Exploring a nanobody against a Streptomyces SH3b domain-containing protein

The target is an SH3b domain-containing protein from Streptomyces, possibly just one domain of it: MLRTIKAAGVAAAAALALTGFAAAPASAAALHTGGYLDCDLYSVDAWGSGYTPGQTIVVHHLGDFTPAQDTLVVEADGTWYVDDRPFSGWAYTVEVRDTQGNVLDSQWIHQCGIW

The starting nanobody, numbered sequentially rather than by an antibody scheme, is: QVQLVESGGGLVQAGGSLRLSCAASRRTPIILMVAWFRQAPGKEREFVAKIKSRRGITTYGDSVKGRFTISRDNAEYLVYLQMDSLKPEDTAVYYCAAFALIRTESGLRLEEYWGQGTQVTVSS

All structures and outcomes here are computed predictions, with no binding experiments behind them.

The binder's Leu101 rests against target Trp47 and Tyr81, and its Leu110 against Tyr36 and Trp47. Would Leu101 to Thr with Leu110 to Met give a better binder?

Prediction: No, a far worse one, with no reliable binding pose. Small, polar threonine may cover the aromatic rings poorly, though either substitution could be responsible.

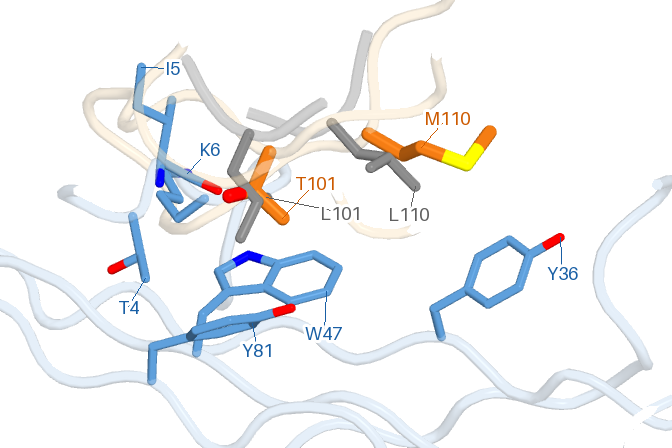
Leu101 to Thr and Leu110 to Met overlaid on the earlier pose, with old side chains gray, new ones orange, and target residues, including Tyr36, Trp47 and Tyr81, blue. These views use one predicted model apiece and draw its polar contacts as dashes; the description keeps to bonds found in a majority of the models.

Binder Arg54 touches target Asp83 and Asp84, while Arg55 forms a salt bridge with Asp84 and touches Pro86. Is Arg54 to Lys with Arg55 to Ser bad news for binding?

Prediction: No, neither good nor bad, so the starting design stays. The pose shifts, with Lys54 touching target Asp83 and Ser55 hydrogen bonding to Asp84. A new hydrogen bond from binder Glu112 to target Trp115 may help offset the lost salt bridge.

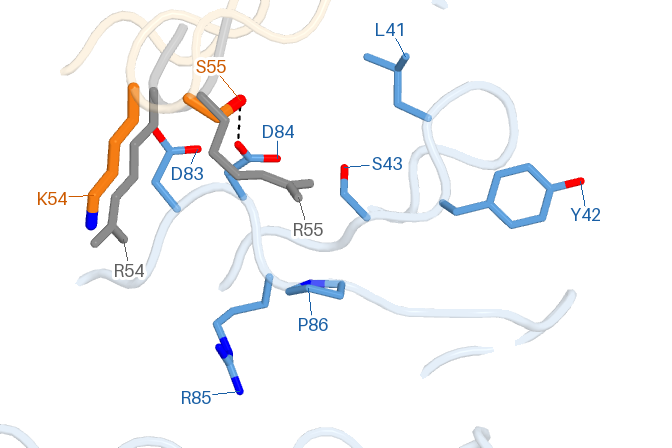
Arg54 to Lys and Arg55 to Ser, with target Asp83, Asp84 and Pro86.

Assume binder Arg54 to Ala, Phe99 to Val and Leu101 to Trp are introduced. The old residues touch target Asp83 and Asp84, Tyr36 and Trp115, and Trp47 and Tyr81, respectively. Does binding drop?

Prediction: Yes, steeply, and no dependable pose emerges. Two side chains shrink while another grows, so lost contacts and crowding are both plausible.

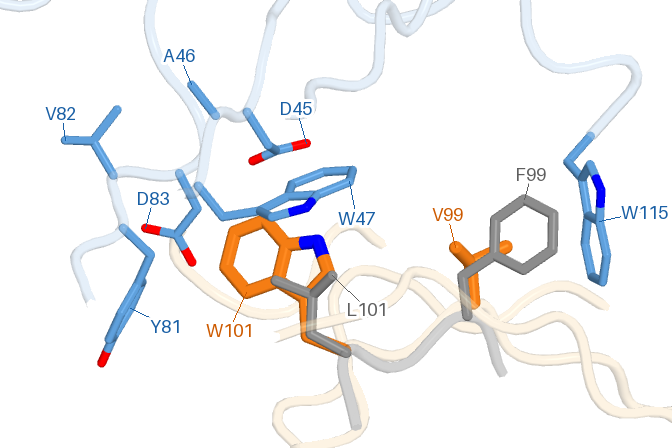
Leu101 to Trp and Phe99 to Val, with target Trp47, Tyr81 and Trp115.

Binder Ile30 and Leu101 both lean on target Tyr81, and the leucine also meets Trp47. Does Ile30 to Pro with Leu101 to Arg improve affinity?

Prediction: No, affinity drops sharply, and the pose is uncertain. Proline may distort the first binding loop, CDR1, or arginine's charge may not suit a hydrophobic contact.

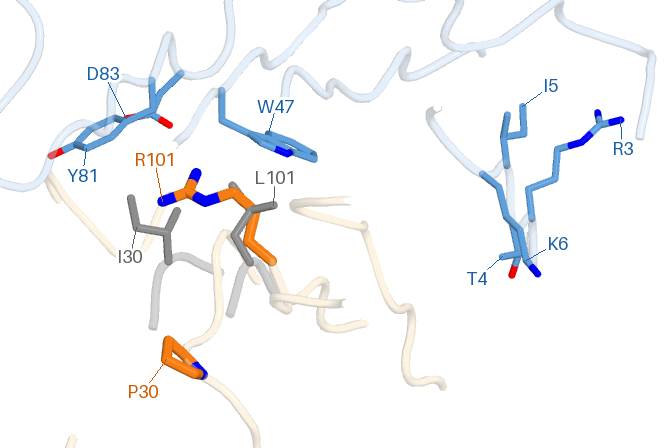
Leu101 to Arg and Ile30 to Pro, with target Trp47 and Tyr81.

Binder Lys52 makes a salt bridge with target Asp45 and touches Leu41 and Asp84, while Arg54 hydrogen bonds to the backbone of Asp83. Would ordering Lys52 to His with Arg54 to Tyr get us a better binder?

Prediction: No, a much worse one that cannot be placed reliably. Removing two positive charges probably weakens attraction to this acidic patch.

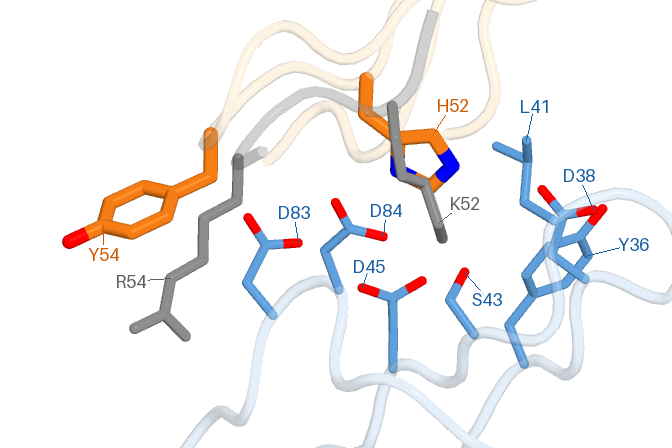
Lys52 to His and Arg54 to Tyr, with target Asp45, Asp83 and Asp84.

Binder Ile31 has no consistent target contact, and Gly107 only grazes target Ser49. Is Ile31 to Gly with Gly107 to Ser bad news for binding?

Prediction: Yes, very bad news, with no trustworthy pose. The contacts do not explain this, although adding or removing glycine can change a loop's shape.

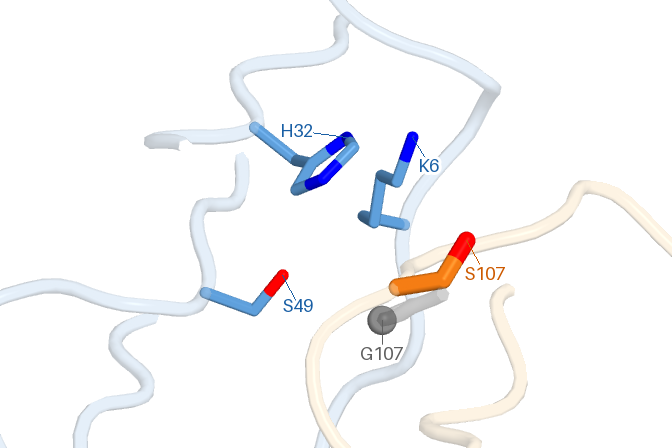
Gly107 to Ser overlaid on the earlier pose, with target His32 and Ser49.

Suppose the binder takes Lys52 to Arg, Ile57 to Phe and Gly107 to Pro. The lysine pairs with target Asp45, the isoleucine touches Leu41, and the glycine brushes Ser49. Does binding fall?

Prediction: No, it rises, making this the best design so far. Arg52 forms salt bridges with target Asp38, Asp45 and Asp84 and hydrogen bonds to Ser43. Phe57 keeps the Leu41 contact and Pro107 meets target His32, while a few other contacts lapse. Arginine's broad charged group likely suits the clustered aspartates, but its share of the gain is not isolated. All three substitutions carry forward.

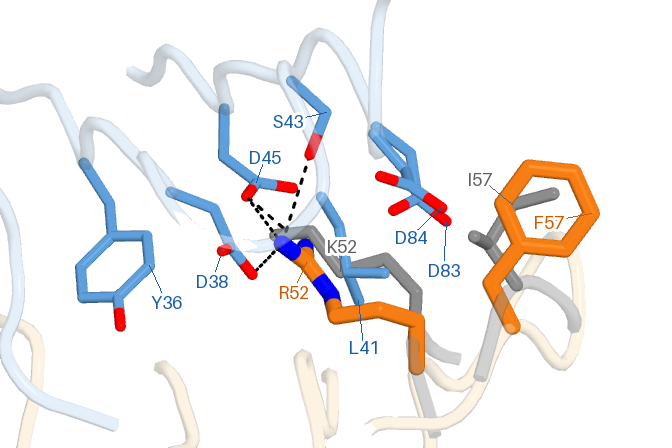
Lys52 to Arg and Ile57 to Phe, with target Asp38, Leu41, Asp45 and Asp84.

Binder Leu32 lies against target Asp45 and Tyr81, and Ala98 just reaches target Trp115. Does Leu32 to His with Ala98 to Phe improve affinity?

Prediction: No, affinity falls a long way. Neither new residue holds a target contact. Binder Thr59 gains one with target Asp40, but binder Met33, Ala35 and Phe37 all lose Trp115. The bulky phenylalanine may disturb the surface that receives this tryptophan.

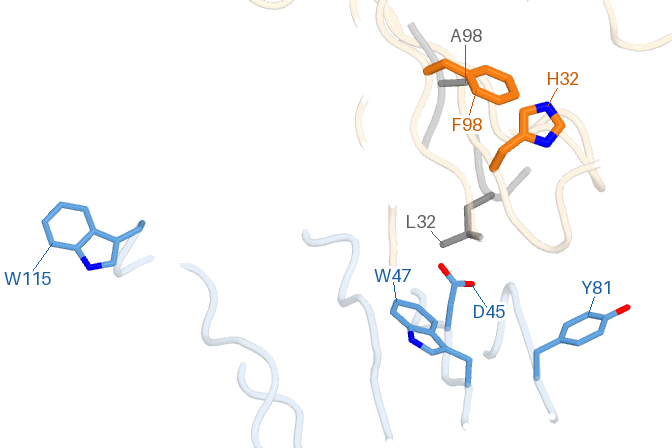
Leu32 to His and Ala98 to Phe, with target Asp45, Tyr81 and Trp115.

Binder Ile30 touches target Tyr81, and Leu110 spans target Tyr36 and Trp47. Would Ile30 to Arg with Leu110 to Ala make a better binder?

Prediction: Yes, a better one, and both substitutions join the best design so far. Arg30 lies against Tyr81 and adds a hydrogen bond to it, while Ala110 keeps only Trp47. Binder Leu32 trades Tyr81 for target Asp83, and Arg52 gains a salt bridge to Asp83 but loses its Ser43 bond. The new polar contacts may outweigh the lost packing.

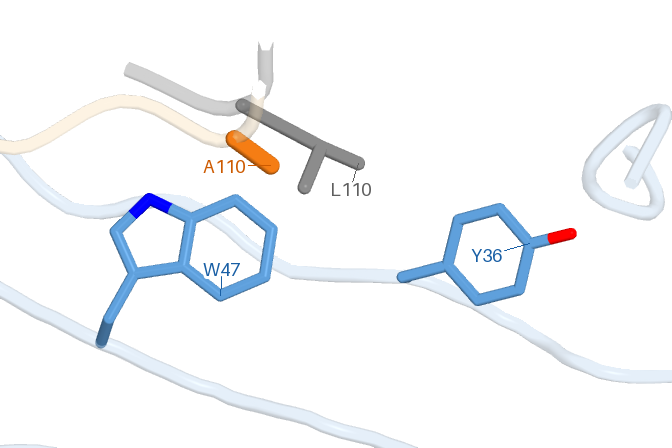
Leu110 to Ala, with target Tyr36 and Trp47.

Binder Leu32 now touches target Asp45 and Asp83, and Arg52 pairs with both, plus Asp38 and Asp84. Is Leu32 to Phe with Arg52 to Glu bad news for binding?

Prediction: Yes, very bad news, and no clear pose remains. The aspartates probably repel glutamate, though phenylalanine may also contribute.

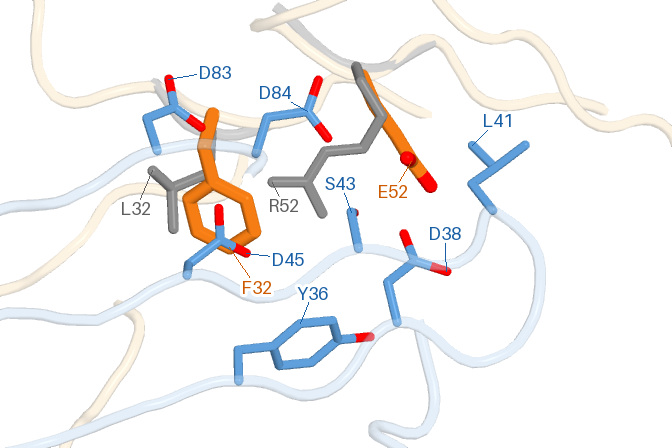
Arg52 to Glu and Leu32 to Phe overlaid on the earlier pose, with target Asp38, Asp45, Asp83 and Asp84.

Binder Arg54 hydrogen bonds to the target backbone at Asp83 and Asp84. Binder Leu108 touches target Trp47 and Thr79, and its backbone bonds to Ser49. Given Arg54 to Asn and Leu108 to Phe, does binding drop?

Prediction: Yes, it drops, though not drastically. Asn54 keeps the backbone bond to Asp83 only, while Phe108 retains leucine's contacts and adds packing against target Gly48 and Ser49. The lost charge and hydrogen bond may cost more than that packing returns.

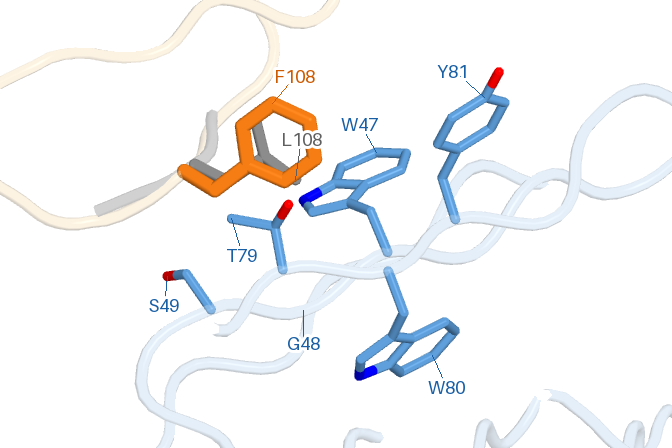
Leu108 to Phe, with target Trp47, Gly48, Ser49 and Thr79.

Binder Arg52 sits among the target's aspartates, and Glu112 touches and hydrogen bonds to target Trp115. Does Arg52 to Asp with Glu112 to Phe raise affinity?

Prediction: No, affinity plunges, leaving no reliable pose. Charge repulsion at position 52 is again a likely cause, and phenylalanine's side chain cannot replace glutamate's hydrogen bond.

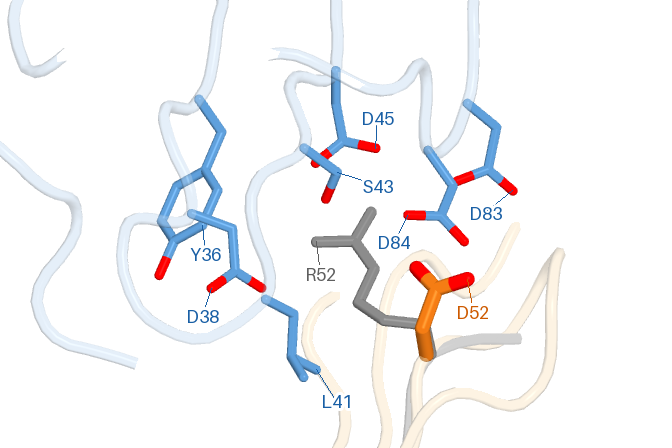
Arg52 to Asp overlaid on the earlier pose, with target Asp38, Asp45 and Asp84.

Binder Arg30 bonds to target Tyr81, Leu32 touches Asp45 and Asp83, and Arg55 pairs with Asp84. Would combining Arg30 to Glu, Leu32 to Phe and Arg55 to Lys give a better binder?

Prediction: No, a far worse one, whose placement is uncertain. Lysine preserves the charge, so suspicion falls more on adding an acid near an acidic surface, or on crowding at position 32.

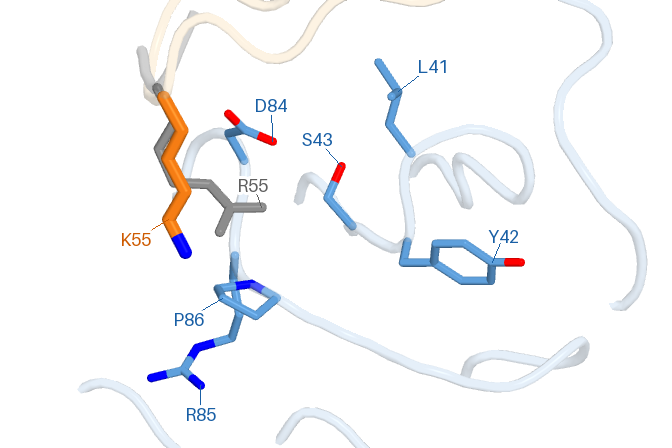
Arg55 to Lys overlaid on the earlier pose, with target Asp84 and Pro86.

Binder Leu32 meets target Asp45 and Asp83, while Leu101 covers target Trp47 and Tyr81. Is Leu32 to Phe with Leu101 to Ile bad news for binding?

Prediction: Yes, binding suffers badly, with no convincing pose. Both replacements are hydrophobic, which suggests that shape matters at one or both positions.

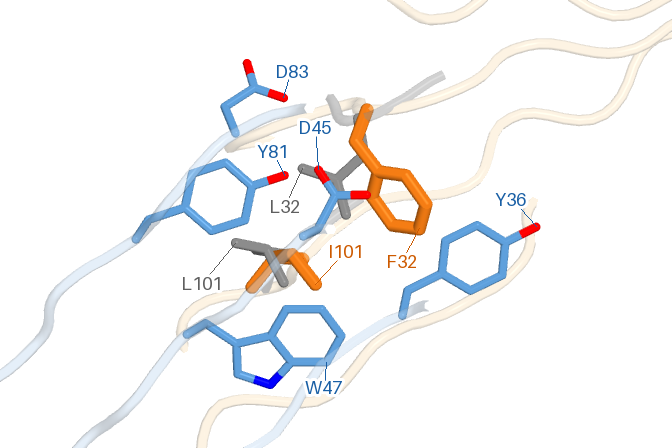
Leu32 to Phe and Leu101 to Ile, with target Asp45, Trp47, Tyr81 and Asp83.

Binder Lys50 forms salt bridges with target Asp38 and Asp40 and bonds to the Trp115 backbone, while Arg55 pairs with target Asp84. Assume Lys50 to Asn and Arg55 to Tyr are introduced. Does binding weaken?

Prediction: Yes, greatly. Asn50 has no stable target contact, and Tyr55 merely rests against Asp84. The pose shifts, and binder Arg52 loses its salt bridge to target Asp45. Since an earlier variant tolerates serine at 55, losing Lys50 is the likelier cause.

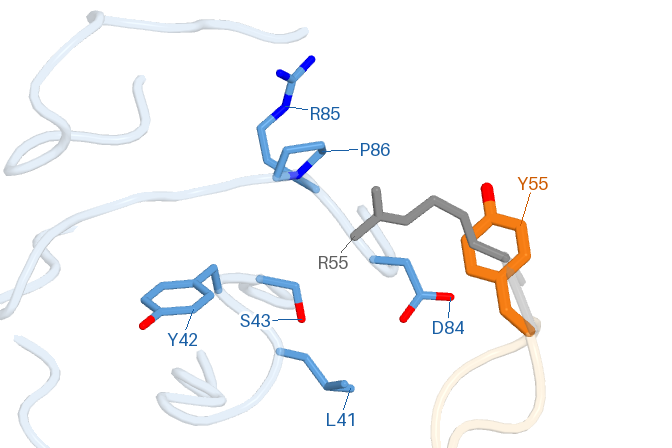
Arg55 to Tyr, with target Asp84 and Pro86.

Binder Arg109 only skims target Trp47, and Glu111 makes no lasting target contact. Does Arg109 to Glu with Glu111 to Tyr improve affinity?

Prediction: Yes, affinity improves, and both substitutions are kept. Glu109 still just skims Trp47 and Tyr111 has no regular partner on the target, although binder Lys50 gains packing against target Asp40. These contacts do little to explain the gain, which may come indirectly through the shape of the CDR3 loop.

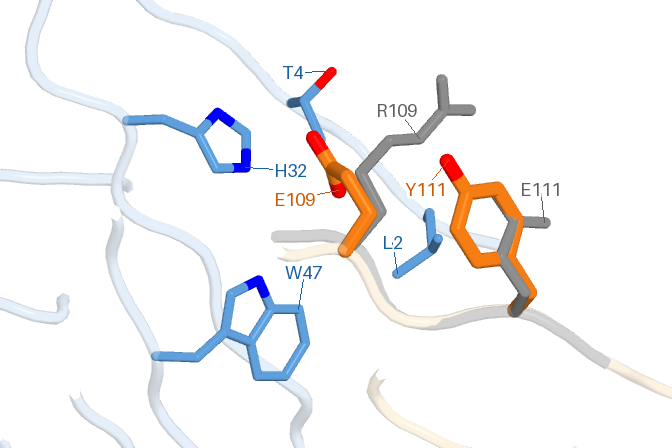
Arg109 to Glu and Glu111 to Tyr, with target His32 and Trp47.

The best design overall carries Ile30 to Arg, Lys52 to Arg, Ile57 to Phe, Gly107 to Pro, Arg109 to Glu, Leu110 to Ala and Glu111 to Tyr. Its interface is confidently modelled, and it is predicted to bind far better than the start: QVQLVESGGGLVQAGGSLRLSCAASRRTPRILMVAWFRQAPGKEREFVAKIRSRRGFTTYGDSVKGRFTISRDNAEYLVYLQMDSLKPEDTAVYYCAAFALIRTESPLEAYEYWGQGTQVTVSS

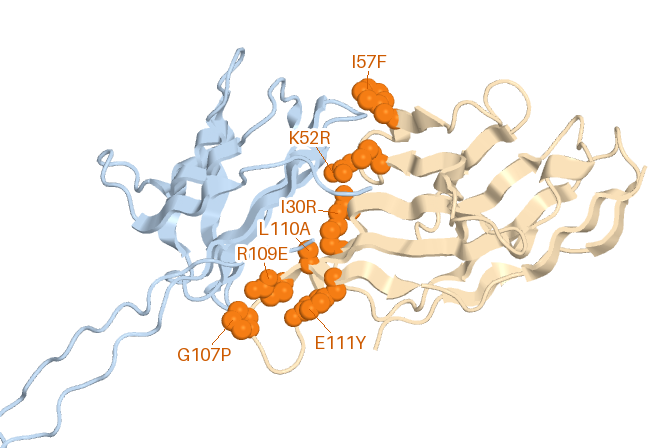
The final complex, with the target pale blue, the binder pale orange and side chains that differ from the start as orange spheres.

The predictions favor a binder that brings positive charge to the target's aspartates. Lys50 serves target Asp38 and Asp40, and Arg52 reaches Asp38, Asp45 and Asp84. Binder Arg54 and Arg55 add support around Asp83 and Asp84, with some room for change.

They also favor well-fitted hydrophobic cover for the target's aromatic rings. Binder Met33 and Phe99 meet Tyr36 and Trp115, and small alanines at 35 and 97 also receive Trp115, which hydrogen bonds to binder Glu112. Binder Leu101, Leu108 and Ala110 cover Trp47, while Leu101 and Arg30 meet Tyr81.

Because every variant combines substitutions, single-position lessons remain inferences. Still, the predictions argue against acids at binder position 52, losing Lys50, rings at 32 or 98, and replacing Leu101, even with something as similar as isoleucine.